# Editing a minibinder against a YwqK family antitoxin

The starting design was an 83-residue minibinder that laid three strands and a loop against a YwqK family antitoxin from an uncultured Psychroserpens species.

Target sequence: MQSTGSFKDGKIVGQWTWFFKTGEPRGIGGFNDNEQKHGLWKRYHANGQLWDEGQFENGKKKGTWKVYSDAGELLKTQTFK

Starting design: MAIFIGPFDDDDPDVNVILEFEGRIFSADIDTAGKSVEESVAILNRFLRREQRRLPSRRERRRFRRLRLATLVRLRRFLLGEN

Modelled complex:
């Protein structure tokens, strides 16, 4: 799997994108100053359809997360506190 | 140099390993499902040894070897639940 993003002072920082071997985006999201997942995160099926999306706060899922089929059908909504 | 190791998702058996070496990004996705810790470490080692051989100078290959070995230790610790 290929990925692209930045490191600063030896730490993973900022927005990162992961890709399938075919070059399509597999996931997009960011990290806080402690290398924890933070902010809006999205993952995709290999056909380009959204797989899921939601927020992380300091490495933990927060708020509403939505999960979709590879045909774009909403399969699940889950809320984290 | 930098090392990042973490799952792509909490429930995902795939473990992302991302390295920075002299401005270059090396990325591997280790599928740990049904594998021992040592099998997973060996998969990463094979990938990193291949990348090491592609470096153009002996100095770079020696420096990368240090990064490779440190990364393997970190993956083993991560998979054993240490740190």
């Amino acid at each position: 799997m290929q990925s692209t993003g930045s490191f600063k002072d030896g730490k993973i920082v900022g927005q990162w994108t992961w890709f399938f071997k075919t070059g399509e985006p597999r996931g997009i999201g960011g990290f806080n100053d402690n290398e924890q997942k933070h902010g809006l995160w999205k993952r995709y099926h290999a056909n380009g359809q959204l797989w899921d999306e939601g927020q992380f706060e300091n490495g933990k899922k927060k708020g509403t997360w939505k999960v979709y089929s590879d045909a774009g059908e909403l399969l699940k909504t889950q809320t984290f506190k | 140099m930098a090392i990042f190791i973490g799952p792509f998702d909490d429930d995902d058996p795939d473990v992302n390993v991302i390295l920075e070496f002299e401005g270059r990004i090396f990325s591997a996705d280790i599928d740990t499902a049904g594998k021992s810790v040592e099998e997973s470490v060996a998969i990463l080692n094979r990938f990193l040894r291949r990348e090491q051989r592609r470096l153009p100078s002996r100095r770079e290959r020696r420096r990368f070897r240090r990064l490779r070995l440190a990364t393997l230790v970190r993956l083993r610790r991560f998979l054993l639940g240490e740190n």

The binder's Ala2, Phe4, Ile18, Glu20 and Ile25 covered a hydrophobic patch around the target's Phe7, Ile12, Trp16 and Phe31. Its loop placed Phe8 among the target's Trp18, Arg26 and Arg43, with acidic binder residues pairing with the arginines nearby. Every structure and effect on binding here is a computed estimate, and none was measured.

Each step edited the best design so far, called the baseline.

## Step 1: Loop and strands

Asparagine in place of Asp9, serine in place of Glu20, alanine in place of Ile25 and proline in place of Ser27 made predicted binding far weaker. No reliable pose emerged. Lost salt bridges, reduced packing on the target's Phe7 and a strand-disrupting proline could all have contributed.

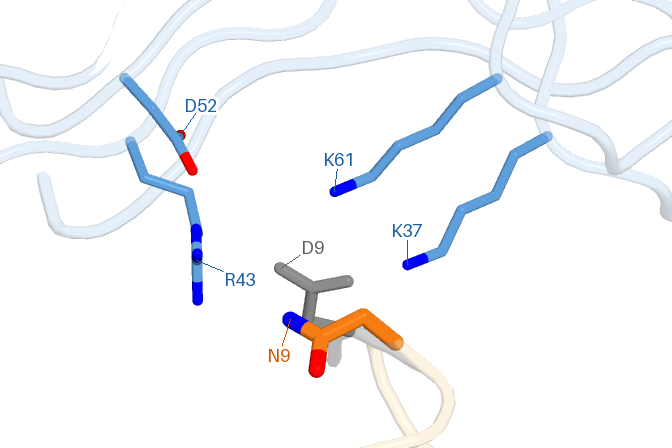
Asparagine in place of Asp9, overlaid on the earlier pose near target Lys37, Arg43, Asp52 and Lys61, with the old side chain gray, the new orange and target residues blue. Dashes in these pictures mark polar contacts in a single prediction; the description keeps to bonds found in a majority of the models.

## Step 2: Position 2

Leucine in place of Ala2 was expected to hurt badly, and the binder could not be placed with confidence. Alanine had rested against the target's Phe7 and Gly10, where a larger side chain probably lacked room.

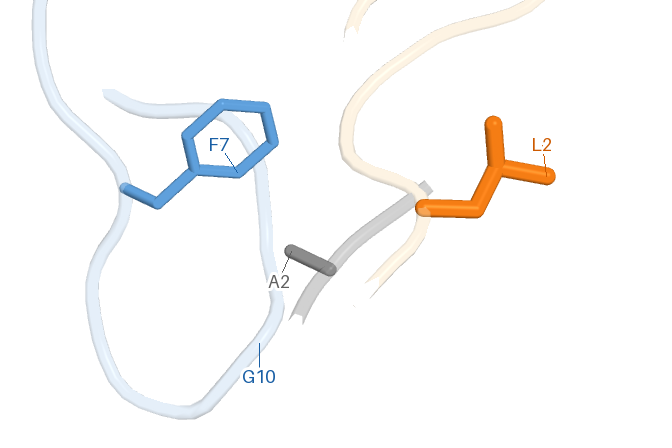
Leucine in place of Ala2, overlaid on the earlier pose beside target Phe7 and Gly10.

## Step 3: The third strand

With asparagine in place of both Ser27 and Asp29, the design came out behind in the prediction. Its pose was uncertain. Ser27 had hydrogen-bonded to the target's Met1 backbone and Ser3, and Asp29 had paired with its Arg26; either change might have mattered.

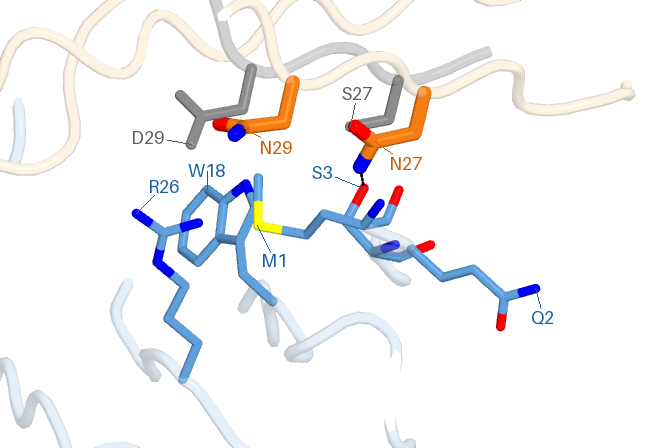
Asparagines at 27 and 29 near target Met1, Ser3 and Arg26.

## Step 4: Position 12

Glutamine in place of Asp12 was predicted to be helpful and entered the baseline. Aspartate had only grazed the target's Arg26 and Arg43, and glutamine made no lasting contact, so the contacts left the gain unexplained.

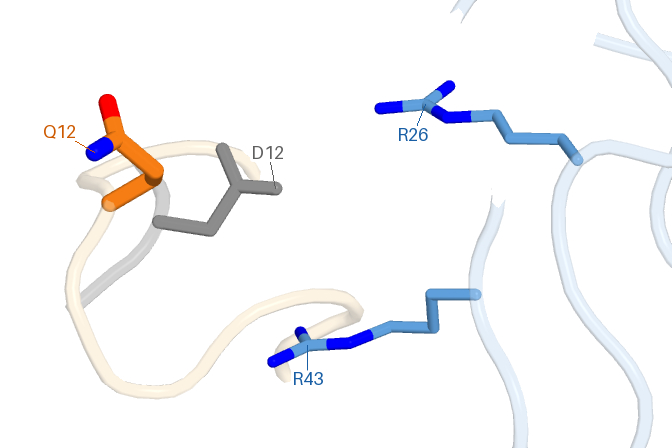
Glutamine in place of Asp12, with target Arg26 and Arg43.

## Step 5: Positions 2, 4, 8 and 20

Glycine in place of Ala2, tyrosine in place of Phe4, isoleucine in place of Phe8 and asparagine in place of Glu20 weakened predicted binding. Gly2 and Tyr4 covered the target's Phe7 less well, while Ile8 kept its backbone hydrogen bond but lost phenylalanine's packing. Thinner hydrophobic contact was a plausible cause.

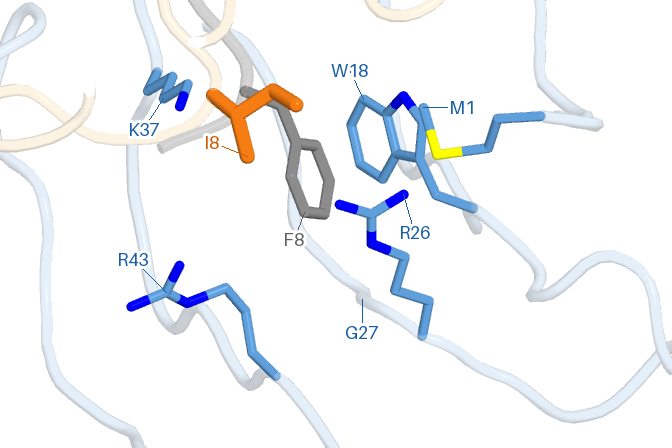
Isoleucine in place of Phe8 near target Trp18, Arg26, Lys37 and Arg43.

## Step 6: Position 9

Methionine in place of Asp9 was predicted to be harmless, but with no advantage it was not kept. It traded a salt bridge with the target's Arg43 for packing on Arg43, Phe56 and Trp65. The binder's Asp11 took over the bridge, perhaps evening the exchange.

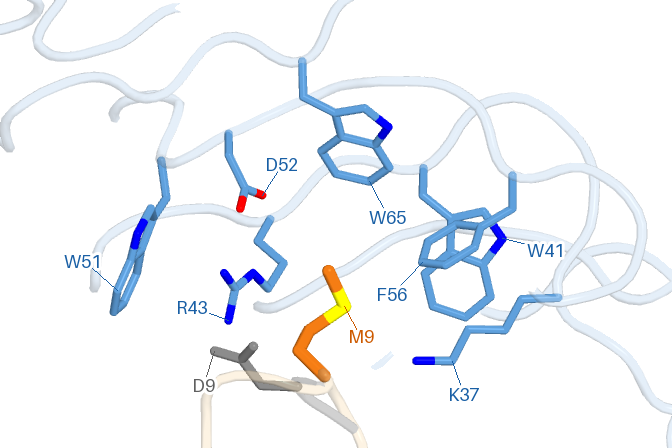
Methionine in place of Asp9 near target Arg43, Phe56 and Trp65.

## Step 7: Positions 7 and 8

Tryptophan in place of Pro7 and arginine in place of Phe8 came out level in the prediction, leaving the baseline unchanged. Trp7 only brushed the target's Lys37. Arg8 lost the packing on its Trp18 and lay beside its like-charged Arg26. The contacts did not explain this tolerance.

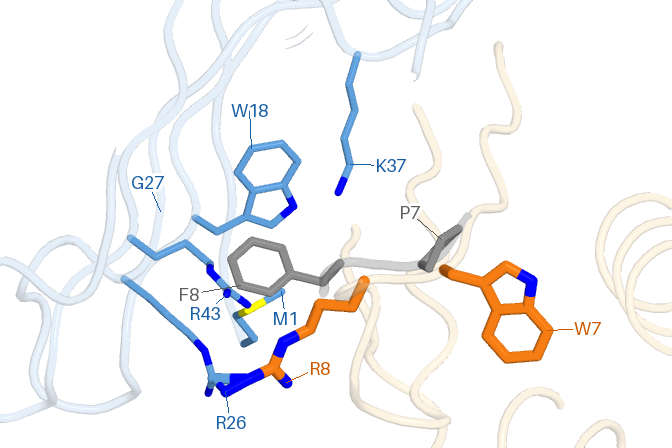
Tryptophan at 7 and arginine at 8 near target Trp18, Arg26 and Lys37.

## Step 8: Positions 12 and 14

Aspartate in place of Gln12 and valine in place of Asp14 were expected to hurt. Asp12 gained a salt bridge with the target's Arg43, and position 14 remained at the fringe of its Arg26. Neither accounted for the decline, though the first edit did reverse step 4.

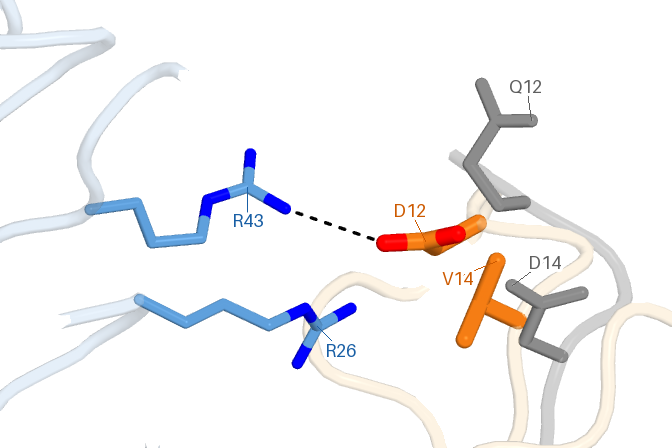
Aspartate at 12 and valine at 14, with target Arg26 and Arg43.

## Step 9: Position 7

Leucine in place of Pro7 strengthened predicted binding and was carried forward. The backbone hydrogen bond to the target's Lys37 persisted, and neighboring Phe8 gained one to its Arg43. Removing proline's rigid ring may have let the loop settle closer.

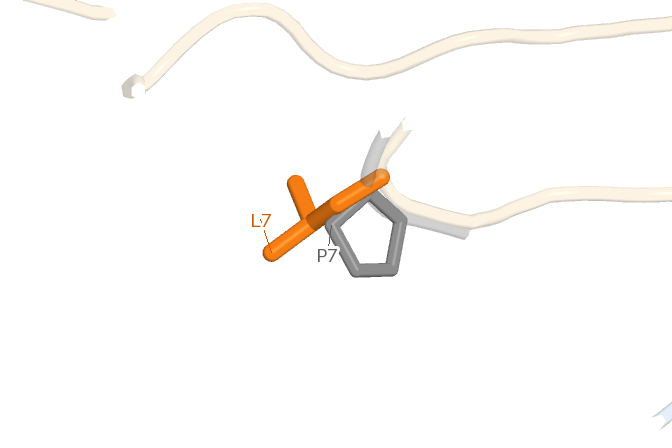
Leucine in place of Pro7, with no target residue close enough to draw.

## Step 10: Positions 6, 8, 9 and 29

Methionine in place of both Gly6 and Asp9, leucine in place of Phe8 and alanine in place of Asp29 came out ahead in the prediction, forming the new baseline. Met6 reached the target's Trp18, Leu8 retained most of phenylalanine's contacts, and Met9 lay against its Arg43 and Trp51. The added packing may have outweighed Asp29's lost salt bridge, though no single edit could be credited.

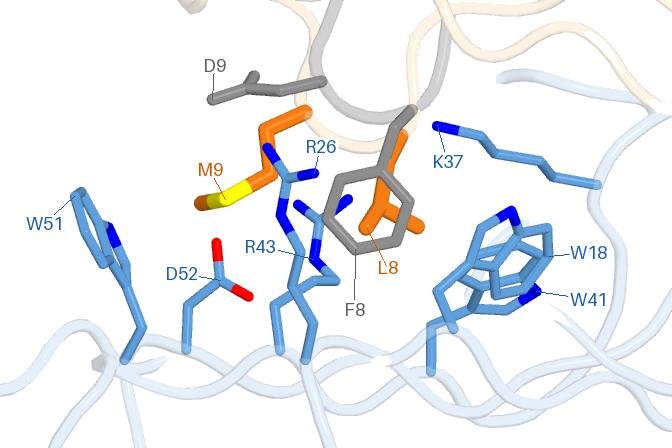
Leucine at 8 and methionine at 9 near target Trp18, Arg26, Arg43 and Trp51.

## Step 11: Position 29

Tyrosine in place of Ala29 left predicted binding about the same and was not retained. It reached well beyond alanine, packing on the target's Trp18 and Arg26 and hydrogen-bonding to its Phe19 backbone. The binder's Leu8, Ile18 and Ser27 lost contacts, possibly cancelling the gain.

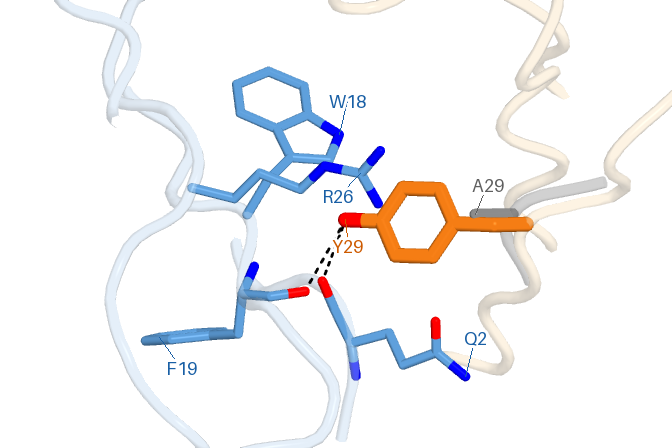
Tyrosine in place of Ala29 near target Trp18, Phe19 and Arg26.

## Step 12: Positions 8 and 28

Asparagine in place of Leu8 and serine in place of Ala28 were predicted to be very harmful. The small, polar Asn8 lost leucine's packing on the target's Trp18, Arg26, Gly27 and Trp41, along with the backbone bond to its Lys37. Position 28 had hardly touched the target, making position 8 the likelier cause.

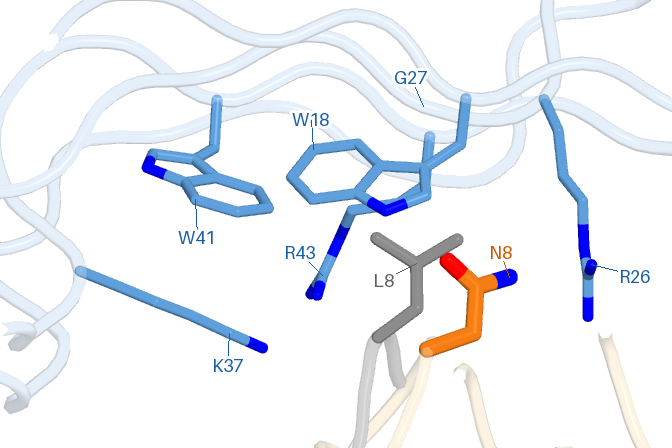
Asparagine in place of Leu8 near target Trp18, Arg26 and Trp41.

## Step 13: Positions 8, 16, 25 and 28

Tyrosine in place of Leu8, aspartate in place of Asn16, valine in place of Ile25 and glutamine in place of Ala28 came out behind in the prediction. Tyr8 lost touch with the target's Gly27 and Trp41, and the shorter Val25 with its Phe7. Asp16's hydrogen bond to target Trp18 apparently did not compensate.

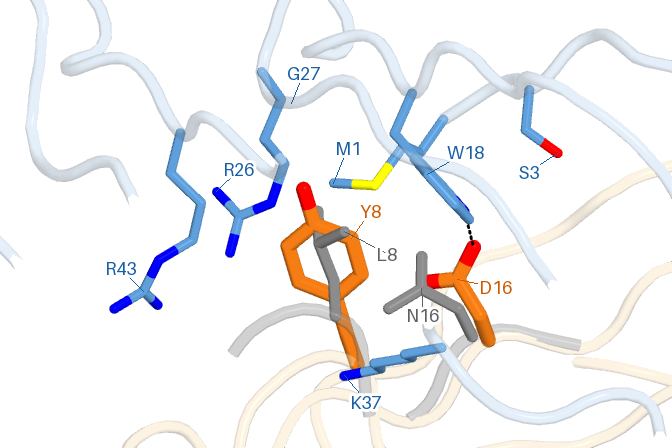
Tyrosine at 8 and aspartate at 16 near target Trp18, Arg26 and Arg43.

## Step 14: Positions 8, 9, 12 and 25

Predicted binding was much weaker with isoleucine in place of Leu8, glutamine in place of Met9, glutamate in place of Gln12 and phenylalanine in place of Ile25. Gln9 and Glu12 gained polar contacts with the target's arginines, but Ile8 packed less extensively. The binder's Ser27 also lost hydrogen bonds to the target's backbone, perhaps displaced by the bulkier Phe25.

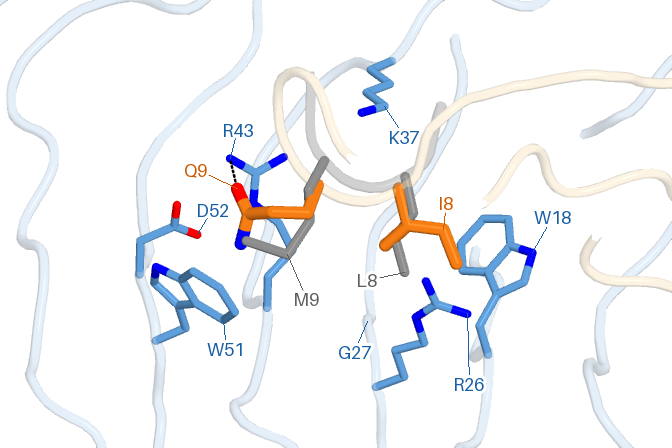
Isoleucine at 8 and glutamine at 9 near target Trp18, Arg26, Arg43 and Trp51.

## Step 15: Positions 4, 10, 18 and 27

Methionine in place of Phe4, alanine in place of Asp10, asparagine in place of Ile18 and threonine in place of Ser27 were expected to hurt severely. No dependable pose remained. Ile18 had packed on the target's Phe7, Trp16 and Trp18, an unlikely home for asparagine, but Asp10's lost pairing with target Lys37 and the other edits could also have mattered.

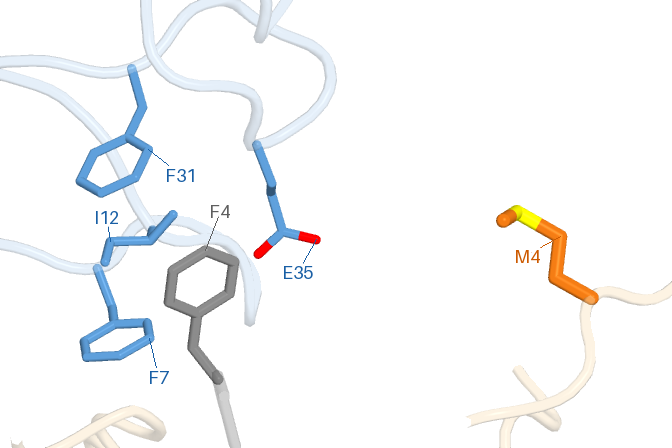
Methionine in place of Phe4, overlaid on the earlier pose near target Phe7, Ile12 and Phe31.

## Step 16: Position 8

Arginine in place of Leu8 fell far behind in the prediction, with no trustworthy pose. A positive charge between the target's Arg26 and Arg43 was plausibly unwelcome. Arginine had been tolerated in step 7, however, so the penalty seemed to depend on the surrounding loop.

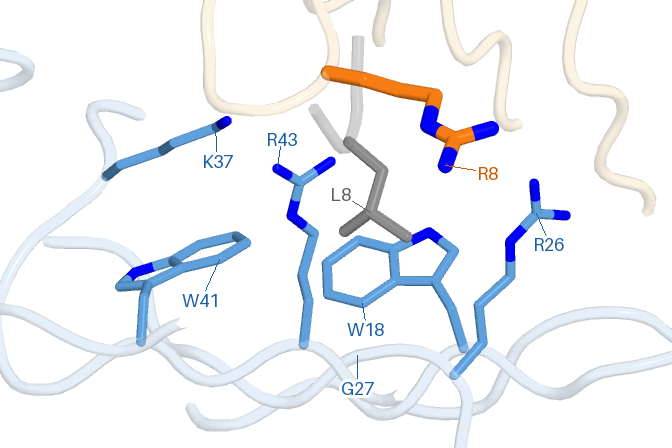
Arginine in place of Leu8 near target Trp18, Arg26 and Arg43.

## Step 17: Positions 12 and 14

Aspartate in place of Gln12 and valine in place of Asp14 were predicted to be helpful and joined the baseline. Asp12 now formed salt bridges with the target's Arg26 and Arg43, while Val14 exchanged its predecessor's bridge for packing on Arg26. The binder's Met6 and Met9 gained aromatic contacts too. The same pair had hurt in step 8, suggesting that the intervening edits had repositioned the loop.

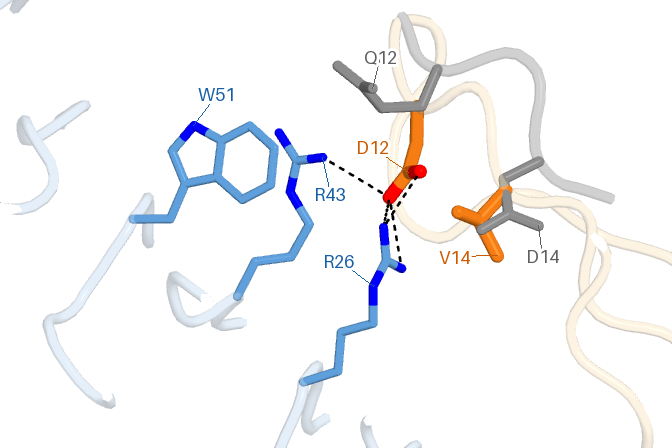
Aspartate at 12 and valine at 14, with target Arg26, Arg43 and Trp51.

## What this target wants

Step 17 gave the best design, with a confidently modelled interface and predicted binding far stronger than at the start. It carried Met6, Leu7, Leu8, Met9, Val14 and Ala29, with Asp12 restored.

Final design: MAIFIMLLMDDDPVVNVILEFEGRIFSAAIDTAGKSVEESVAILNRFLRREQRRLPSRRERRRFRRLRLATLVRLRRFLLGEN

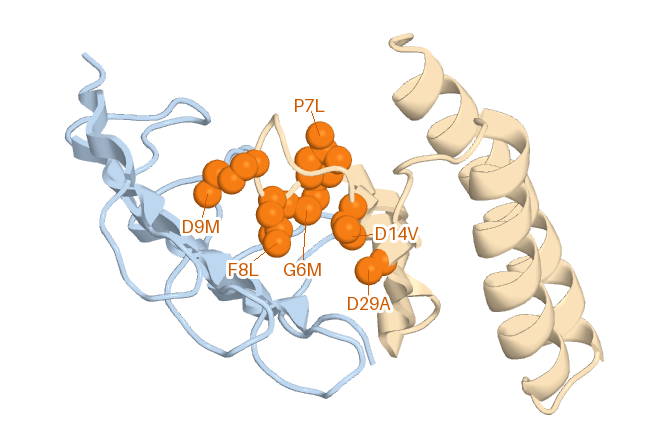
The final complex, with the target pale blue, the binder pale orange and side chains that differ from the start as orange spheres.

On the binder's strands, the predictions favored a small alanine at 2, with Phe4, Ile18 and Ile25 covering the target's hydrophobic patch and Ser27 hydrogen-bonding to its N-terminus. Apart from position 2, these were only edited in groups, so their individual importance remained uncertain.

In and beside the loop, the predictions favored leucine over proline at 7, and a hydrophobic set of Met6, Leu8 and Met9 against the target's aromatic rings and arginine side chains. Aspartates at 11 and 12 suited its arginines, although Asp12 with Val14 paid off only in the remodelled loop.

The predictions argued against bulk at 2, against small polar or positive residues at 8 in that loop, and against giving up hydrophobic packing for an extra polar contact.